Designing a minibinder against a bacterial DUF2019 protein

Our target was a bacterial DUF2019 domain-containing protein, possibly one domain of a longer chain. The site was a largely helical surface with a few adjoining loops, mixing nonpolar side chains with polar and charged ones.

The target sequence: MTLEDLVEQFAQNVVAQNEAIFRGDAKTGNKHARKYGAAVDRLFAHGNAGRDALTVLLKHERMDVRVMAAAHLLRYRTVEAKAVLEEAAKGQGLVPFGAQQALKRWEEGTWALDPG

The starting binder, 68 residues long: MNLELLRELLEAVEKNDYEAFDEALSKIREESPEEYDDFFGGEDGANYVTGIFMIIAEAIEELKEEEQ

In silico complex, binder last:
Amino acid sequence: MTLEDLVEQFAQNVVAQNEAIFRGDAKTGNKHARKYGAAVDRLFAHGNAGRDALTVLLKHERMDVRVMAAAHLLRYRTVEAKAVLEEAAKGQGLVPFGAQQALKRWEEGTWALDPG
Amino acid sequence: MNLELLRELLEAVEKNDYEAFDEALSKIREESPEEYDDFFGGEDGANYVTGIFMIIAEAIEELKEEEQ
Repeated sequence: MTLEDLVEQFAQNVVAQNEAIFRGDAKTGNKHARKYGAAVDRLFAHGNAGRDALTVLLKHERMDVRVMAAAHLLRYRTVEAKAVLEEAAKGQGLVPFGAQQALKRWEEGTWALDPG
Repeated sequence: MNLELLRELLEAVEKNDYEAFDEALSKIREESPEEYDDFFGGEDGANYVTGIFMIIAEAIEELKEEEQ
């Protein structure tokens, strides 16, 4: 499975989660959340190559994909990921709310348990 | 899960009330630590955003079912 395939799996499952939330289907949405979590774990097992591959999603056409990719890249590509989250946080709704909460936790120093 | 706390989460999102959201989450963590960990159990901060989406999806579904 290529890094591009994993990036596409991440994006598709983020979209599917958002669609499930919109229709009130938590079971399906949460299943998709676990799938994009698994995809990013596999990406990051490739080190910087996987992190670089995921950065293409910071410019994705959908805000939900941009925000979730930015959240996972925040500790590795901080300037770029923060910019994505700051722009998304200007909106109203769940995805902008999640973006602002990510920024809040990052600024509070509670994003990762320990700097390694 | 406590339906009043789920309602508090939804209202906080609708109002962009980040403090109210965090307060409701803290109560959920105290009352239902295993369920909290289902949504927020990772140590990566990215899991926090995922957890928010997951618990809000749950809140929407459970509160709609309660109306039936």

Every structure and binding outcome here was predicted by computer, and none was measured. At the start, the binder's fourth helix made most of the contacts, while its first two helices met target Leu94, Phe97 and their neighbours. Each mutant was made from, and compared with, the best design so far, which we will call the working design.

1. The first mutant had glutamate in place of Asp22, histidine in place of Tyr48 and lysine in place of Met54. Predicted binding was greatly reduced. Binder positions 22 and 48 both lost hydrogen bonds to target Gln101, and the salt bridge from position 22 moved from target Lys104 to Arg105. Lys54 kept target Asn30 but lost Ala33. No single change could be blamed.

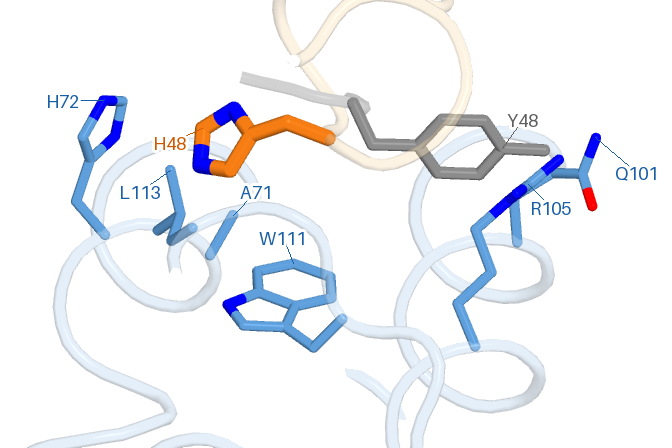
Histidine (orange) in place of Tyr48 (gray), with target residues including Gln101, Arg105 and Trp111 in blue. The close-ups each come from a single predicted structure, whose polar contacts are dashed; a bond that most other predictions lack is treated as absent in the text.

2. Proline in place of Ala12, with methionine in place of Phe39, left predicted binding essentially unchanged. Proline usually strains a helix, but position 12 only grazed target Phe97 either way, and position 39 gave up just a faint contact with target Asn30. Neither change was kept.

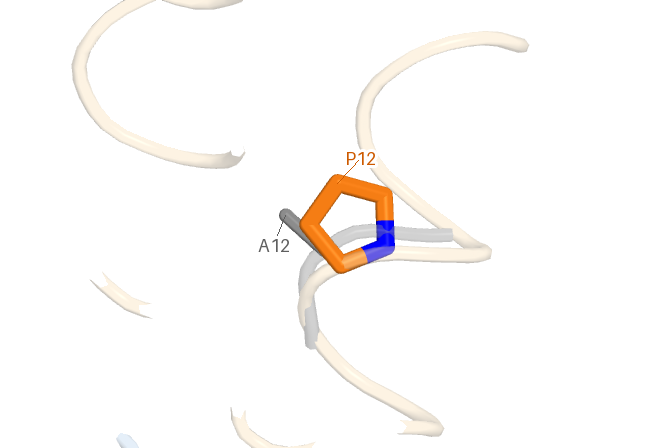
Proline in place of Ala12, with no target residue near enough to draw.

3. Next came threonine in place of Tyr48, tyrosine in place of Phe53 and glutamine in place of Glu61, a set predicted to be harmful. Thr48 left target Gln101 and Arg105 for Ala112 and Leu113. Tyr53 brought a hydroxyl into largely nonpolar surroundings and lost target Val95. These losses may have outweighed a new hydrogen bond from Gln61 to the backbone of target Ala26.

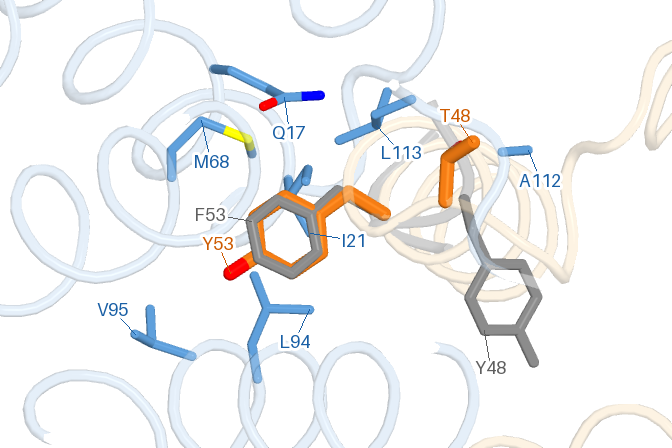
Tyrosine in place of Phe53 and threonine in place of Tyr48, with target Ile21, Met68, Val95 and Leu113.

4. With serine in place of Asp17, phenylalanine in place of Tyr18 and lysine in place of Glu61, predicted binding was about the same. Phe18 kept target Gln101 but lost Phe97 and Gln100, and binder Asp22 lost its polar contacts. Removing a negative charge near target Asp25 perhaps compensated. The starting binder remained the working design.

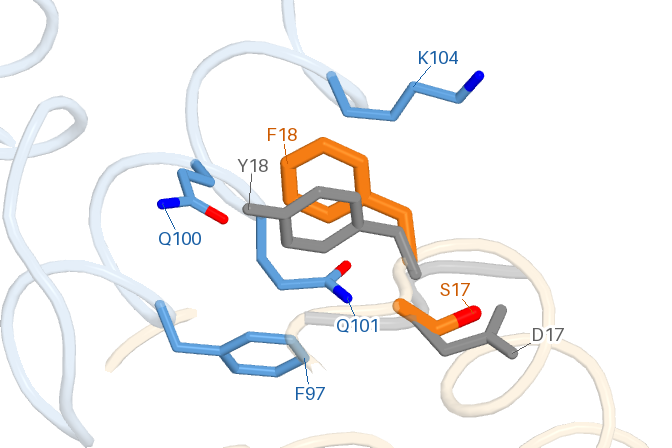
Phenylalanine in place of Tyr18 and serine in place of Asp17, with target Phe97, Gln100, Gln101 and Lys104.

5. This mutant paired lysine in place of Met54 with glutamine in place of Glu61. Predicted binding was improved, and it became the working design. Glu61 had sat near the like charge of target Asp25; neutral glutamine removed that pairing and hydrogen-bonded to the backbone of target Ala26, a plausible source of the gain. Lys54 lay against target Asn30 and Ala33, as methionine had.

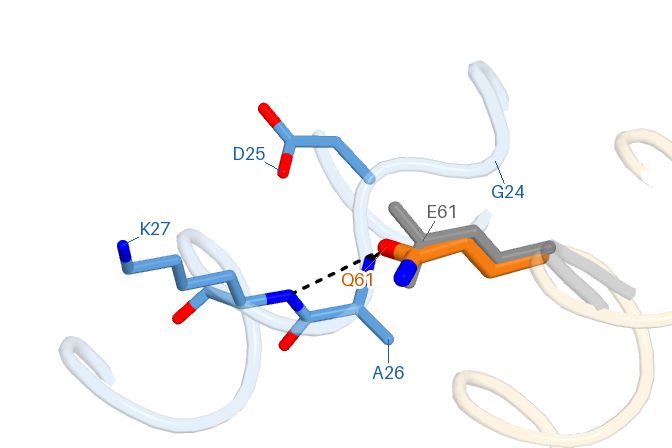
Glutamine in place of Glu61, with target Gly24, Asp25, Ala26 and Lys27.

6. Asparagine in place of Asp44, tryptophan in place of Tyr48 and serine in place of Ile52 were together predicted to be very harmful. Asn44 found no lasting partner. Trp48 left target Gln101 and hydrogen-bonded to the backbone of Thr110. Ser52 offered target Gln101 a hydrogen bond, but that was probably poor compensation for the packing that isoleucine and tyrosine had supplied.

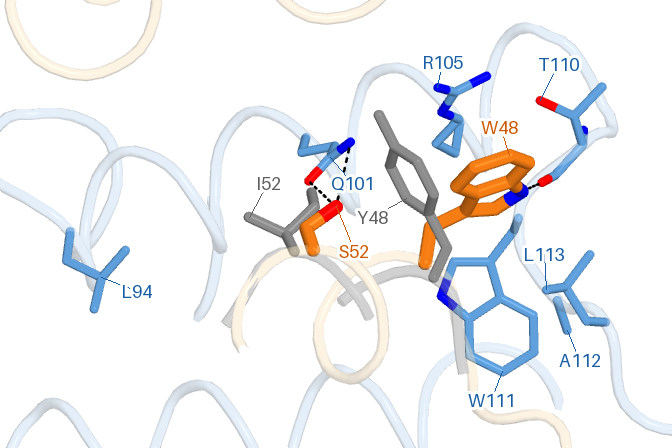
Tryptophan in place of Tyr48 and serine in place of Ile52, with target Gln101, Arg105, Thr110 and Trp111.

7. Then came serine in place of Asp44, proline in place of Gly45 and histidine in place of Tyr48. Predicted binding was improved, and all three were carried forward. Gly45 had made a backbone hydrogen bond with target Trp111. Proline gave that up, but its ring nestled among target Leu74, Ala102, Arg105, Trp106 and Trp111. Filling this largely nonpolar pocket likely helped, though His48 also gained a hydrogen bond to target Arg105. Ser44 made only glancing contact.

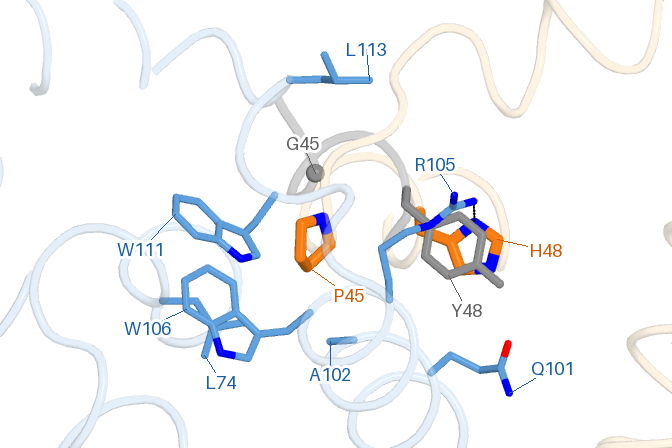
Proline in place of Gly45 and histidine in place of Tyr48, with target Leu74, Arg105, Trp106 and Trp111.

8. Isoleucine in place of Phe21, serine in place of His48 and methionine in place of Thr50 reduced predicted binding sharply. Ile21 still met target Phe97, but Ser48 lost the hydrogen bond to target Arg105, and Met50, lacking threonine's hydroxyl, lost the one to target Tyr36. Binder Val13 also came away from target Leu94 and Phe97, so the damage may have been distributed.

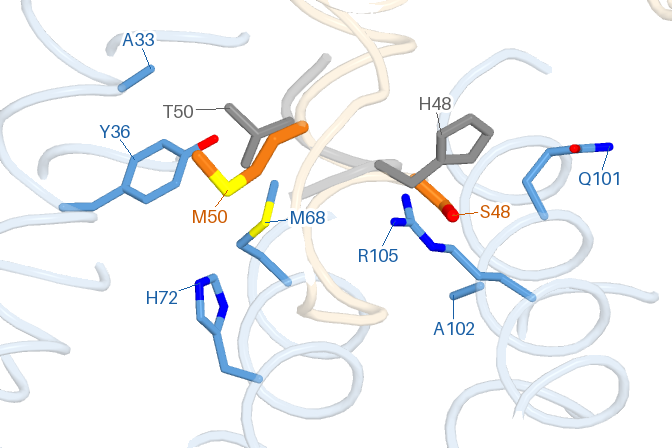
Methionine in place of Thr50 and serine in place of His48, with target Tyr36, Met68, Gln101 and Arg105.

9. With valine in place of Ala57 and arginine in place of Gln61, predicted binding was greatly reduced. Alanine had rested against target Ile21 and Ala26; bulkier valine also met Gly24 and Asp25, possibly crowding that target loop. Arg61 only brushed the target, and the hydrogen bond to the backbone of target Ala26 was gone.

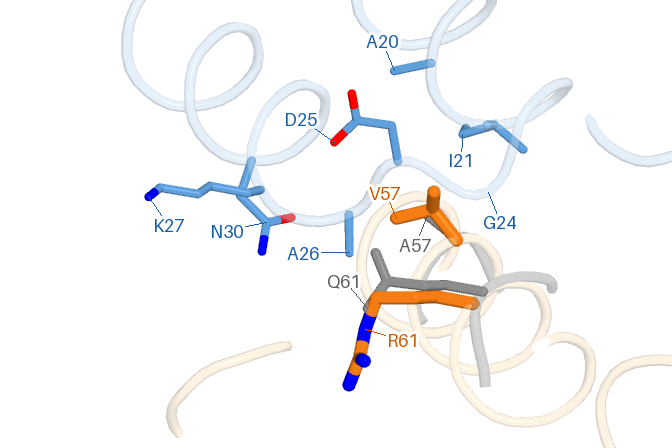
Valine in place of Ala57 and arginine in place of Gln61, with target Ile21, Gly24, Asp25 and Ala26.

10. Glutamate in place of both Ala12 and Ala46 was predicted to be very harmful. Position 12 stayed peripheral, but Glu46 lost alanine's contacts with target Ala71 and His72. The binder shifted, and its Pro45 parted from target Leu74 and Ala102. A long, charged side chain probably could not fit where the methyl group of Ala46 had sat.

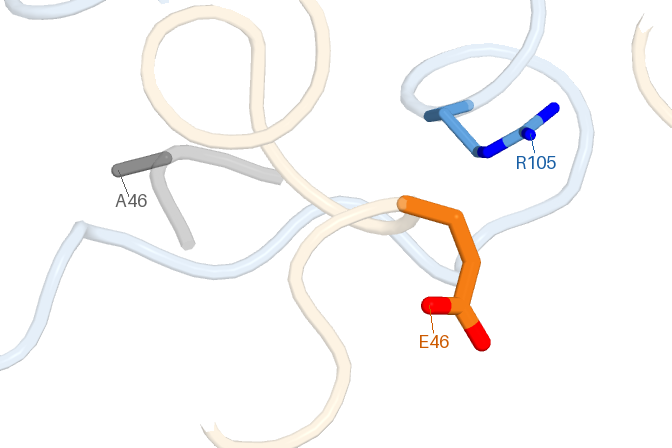
Glutamate in place of Ala46, with target Arg105 and the old binder laid onto the new pose.

11. This mutant carried tyrosine in place of His48, tyrosine in place of Phe53 and leucine in place of Ile55. Predicted binding was reduced. Tyr48 lay against target Gln101 and Arg105 without histidine's hydrogen bond, and position 55 made no consistent contact either way. Tyr53 lost target Val95, as in mutant 3, suggesting that its hydroxyl fitted poorly, although it was never tested alone.

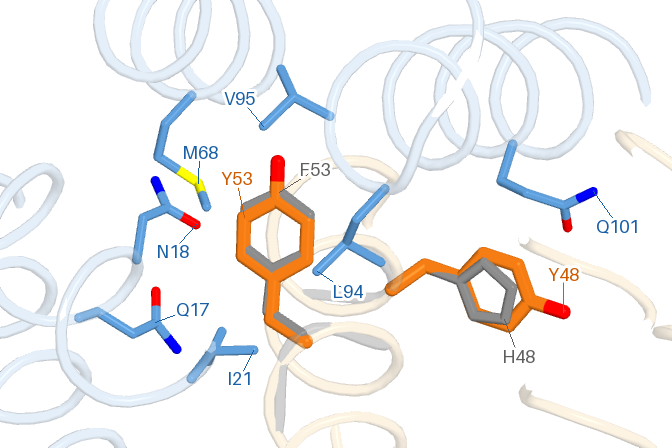
Tyrosine in place of both Phe53 and His48, with target Gln17, Met68, Val95 and Gln101.

12. Aspartate in place of Tyr18, histidine in place of Ala46 and serine in place of Lys54 reduced predicted binding severely. Asp18 formed a salt bridge with target Lys104, and Ser54 a hydrogen bond with target Asn30. However, His46 left target Ala71 and His72, and binder Pro45 lost much of its pocket. Again, bulk at position 46 appeared to unseat its neighbour.

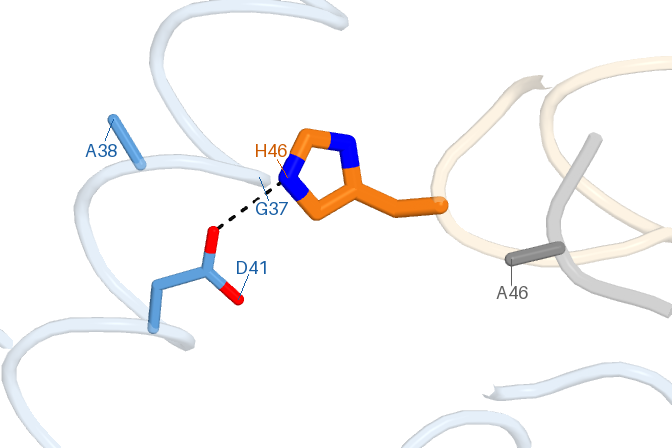
Histidine in place of Ala46, with target Gly37, Ala38 and Asp41 and the old binder laid onto the new pose.

13. Serine in place of Asn16, glutamine in place of Asp37 and serine in place of Glu43 were together predicted to be helpful, and joined the working design. Position 16 stayed marginal, and position 37 had no lasting contact. Where Glu43 had skimmed target Arg105 and Thr110, the backbone of Ser43 hydrogen-bonded to that arginine. This may have contributed, though the contacts explained little else.

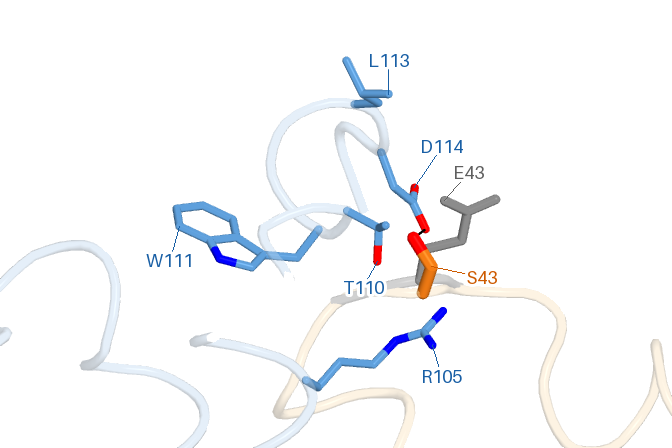
Serine in place of Glu43, with target Arg105, Thr110, Trp111 and Asp114.

14. Next were alanine in place of Tyr18, valine in place of Ile56 and leucine in place of Ala57. Predicted binding was greatly reduced. Ala18 scarcely reached the target, while Val56 kept target Leu94. Leu57 spread onto target Ala20, Gly24, Asp25 and Gly29, yet binder Thr50 lost target Tyr36 and binder Lys54 lost target Asn30. The leucine may have propped the helix away from the surface.

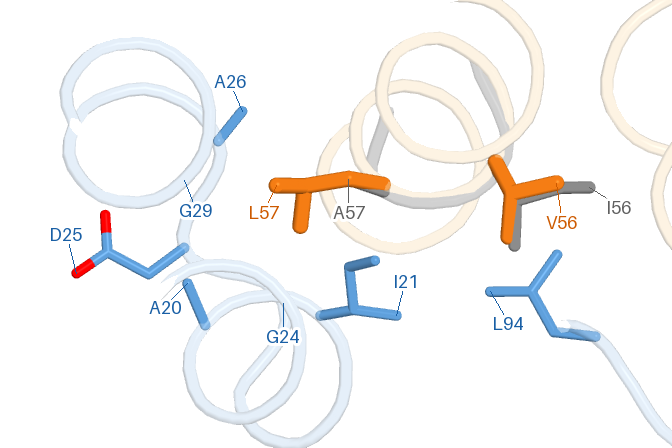
Leucine in place of Ala57 and valine in place of Ile56, with target Ile21, Gly24, Ala26 and Leu94.

15. Proline in place of Ala46, serine in place of Val49 and isoleucine in place of Phe53 were predicted to be very harmful as a set. The original residues had covered a broad, mostly nonpolar patch including target Ile21, Met68, Ala71 and Ala102. The mutant could not be placed reliably on the target, so any loss of that packing remained an inference.

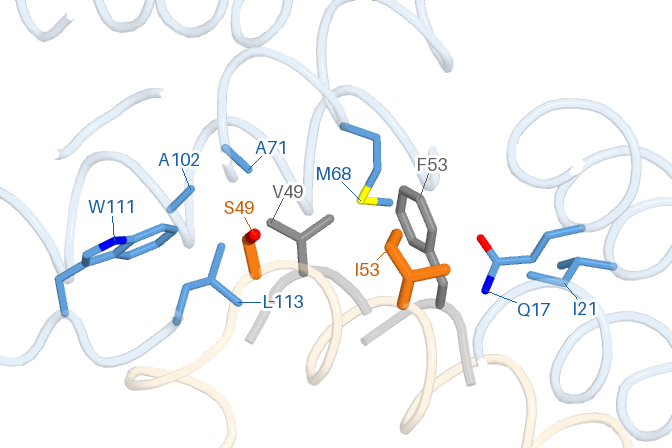
Isoleucine in place of Phe53 and serine in place of Val49, with target Ile21, Met68, Ala71 and Ala102.

16. Alanine in place of Tyr18, with lysine in place of Ile60, was predicted to be harmless, though it was not adopted. Ala18 gave up the ring's packing against target Phe97 and Gln100. Lys60 still leaned on target Ile21, presumably through its hydrocarbon stem. Tolerance of Ala18 here pointed further toward Leu57 as the trouble in mutant 14.

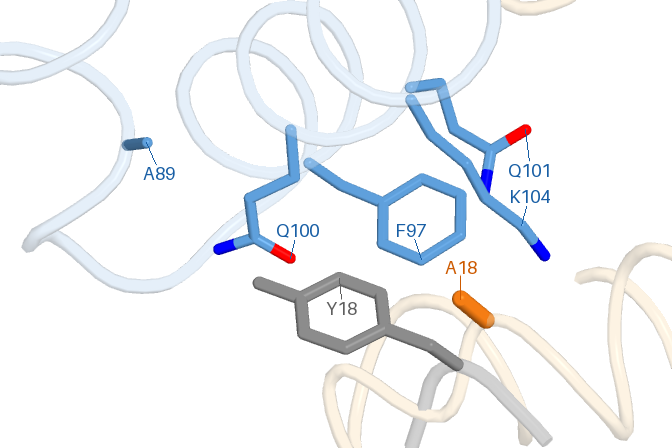
Alanine in place of Tyr18, with target Phe97, Gln100, Gln101 and Lys104.

17. With valine in place of Ile52 and arginine in place of Phe53, predicted binding was roughly unchanged, and the working design stood. Val52 loosened its contact with target Gln101. Arg53 lost target Met68, Leu94 and Val95, but kept Ile21 and hydrogen-bonded to Gln17. That bond, which Tyr53 had not made, may have offset the lost packing.

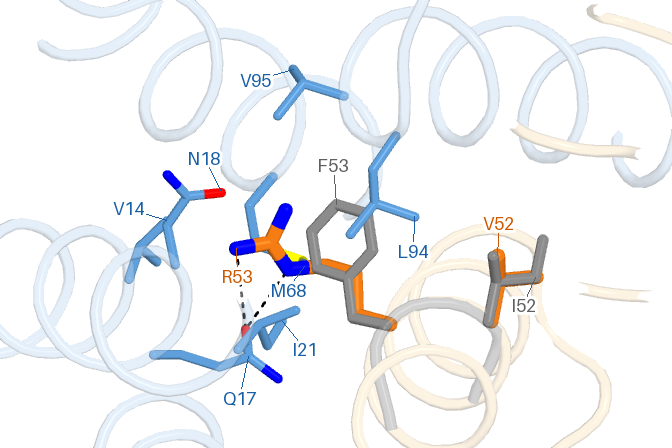
Arginine in place of Phe53 and valine in place of Ile52, with target Gln17, Ile21, Met68 and Leu94.

18. Leucine in place of Val49, lysine in place of Gln61 and leucine in place of Lys64 left predicted binding about the same, and were not kept. Leu49 retained target Met68 and Gly98 and traded Ala102 for Val67. Binder positions 61 and 64 lost hydrogen bonds to the target backbone at Ala26 and Arg23, perhaps balanced by one gained between binder Asp22 and target Gln101.

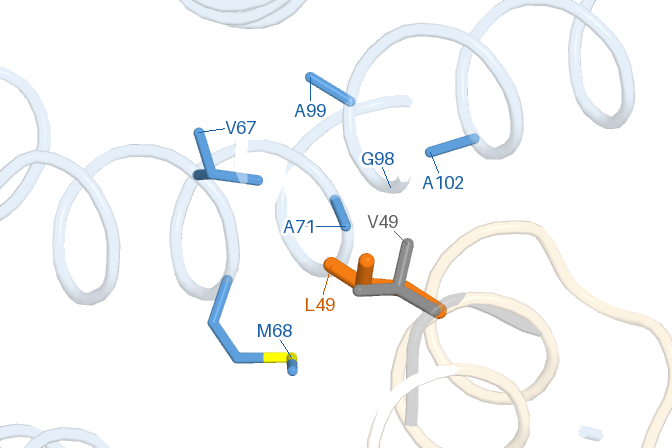
Leucine in place of Val49, with target Val67, Met68, Gly98 and Ala102.

The best design overall was mutant 13, with a confidently modelled interface and predicted binding greatly improved over the start. It had acquired Ser16, Gln37, Ser43, Ser44, Pro45, His48, Lys54 and Gln61.

Its sequence: MNLELLRELLEAVEKSDYEAFDEALSKIREESPEEYQDFFGGSSPANHVTGIFKIIAEAIQELKEEEQ

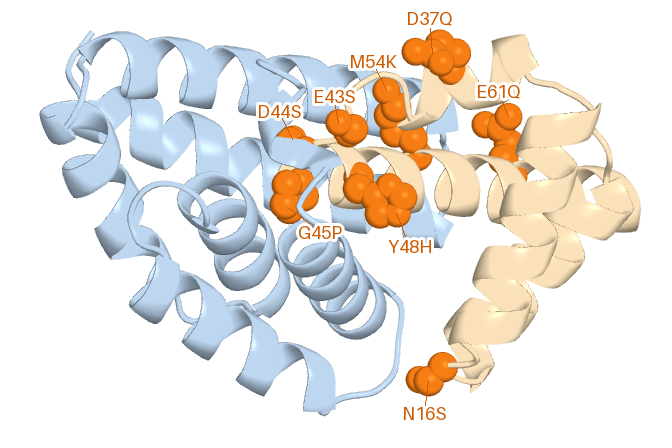
The final complex, with the target pale blue, the binder pale orange and side chains that differ from the start as orange spheres.

So what did this target want? Changes always came in groups, so the lessons for single positions were inferences. The predictions favored a closely seated fourth helix, with proline at binder position 45 in the pocket by target Leu74, Trp106 and Trp111, and small alanines at binder positions 46 and 57. Between them, they favored a nonpolar valine or leucine at 49 and phenylalanine at 53, both against target Met68, although an arginine at 53 that bonded to target Gln17 was tolerated.

Around that core, the predictions favored hydrogen bonds from binder Thr50 to target Tyr36 and from the backbone of binder Ser43 to target Arg105, with binder His48 against the same arginine and a neutral glutamine at 61 near target Asp25. Binder Val13 and Phe21 covered target Phe97, while binder positions 18 and 60 were more forgiving. The predictions argued against enlarging either alanine, placing tyrosine at 53 or leaving an acid at 61, and against combinations that stripped nonpolar packing from positions 49, 52 and 53 while putting serine at 49 or 52.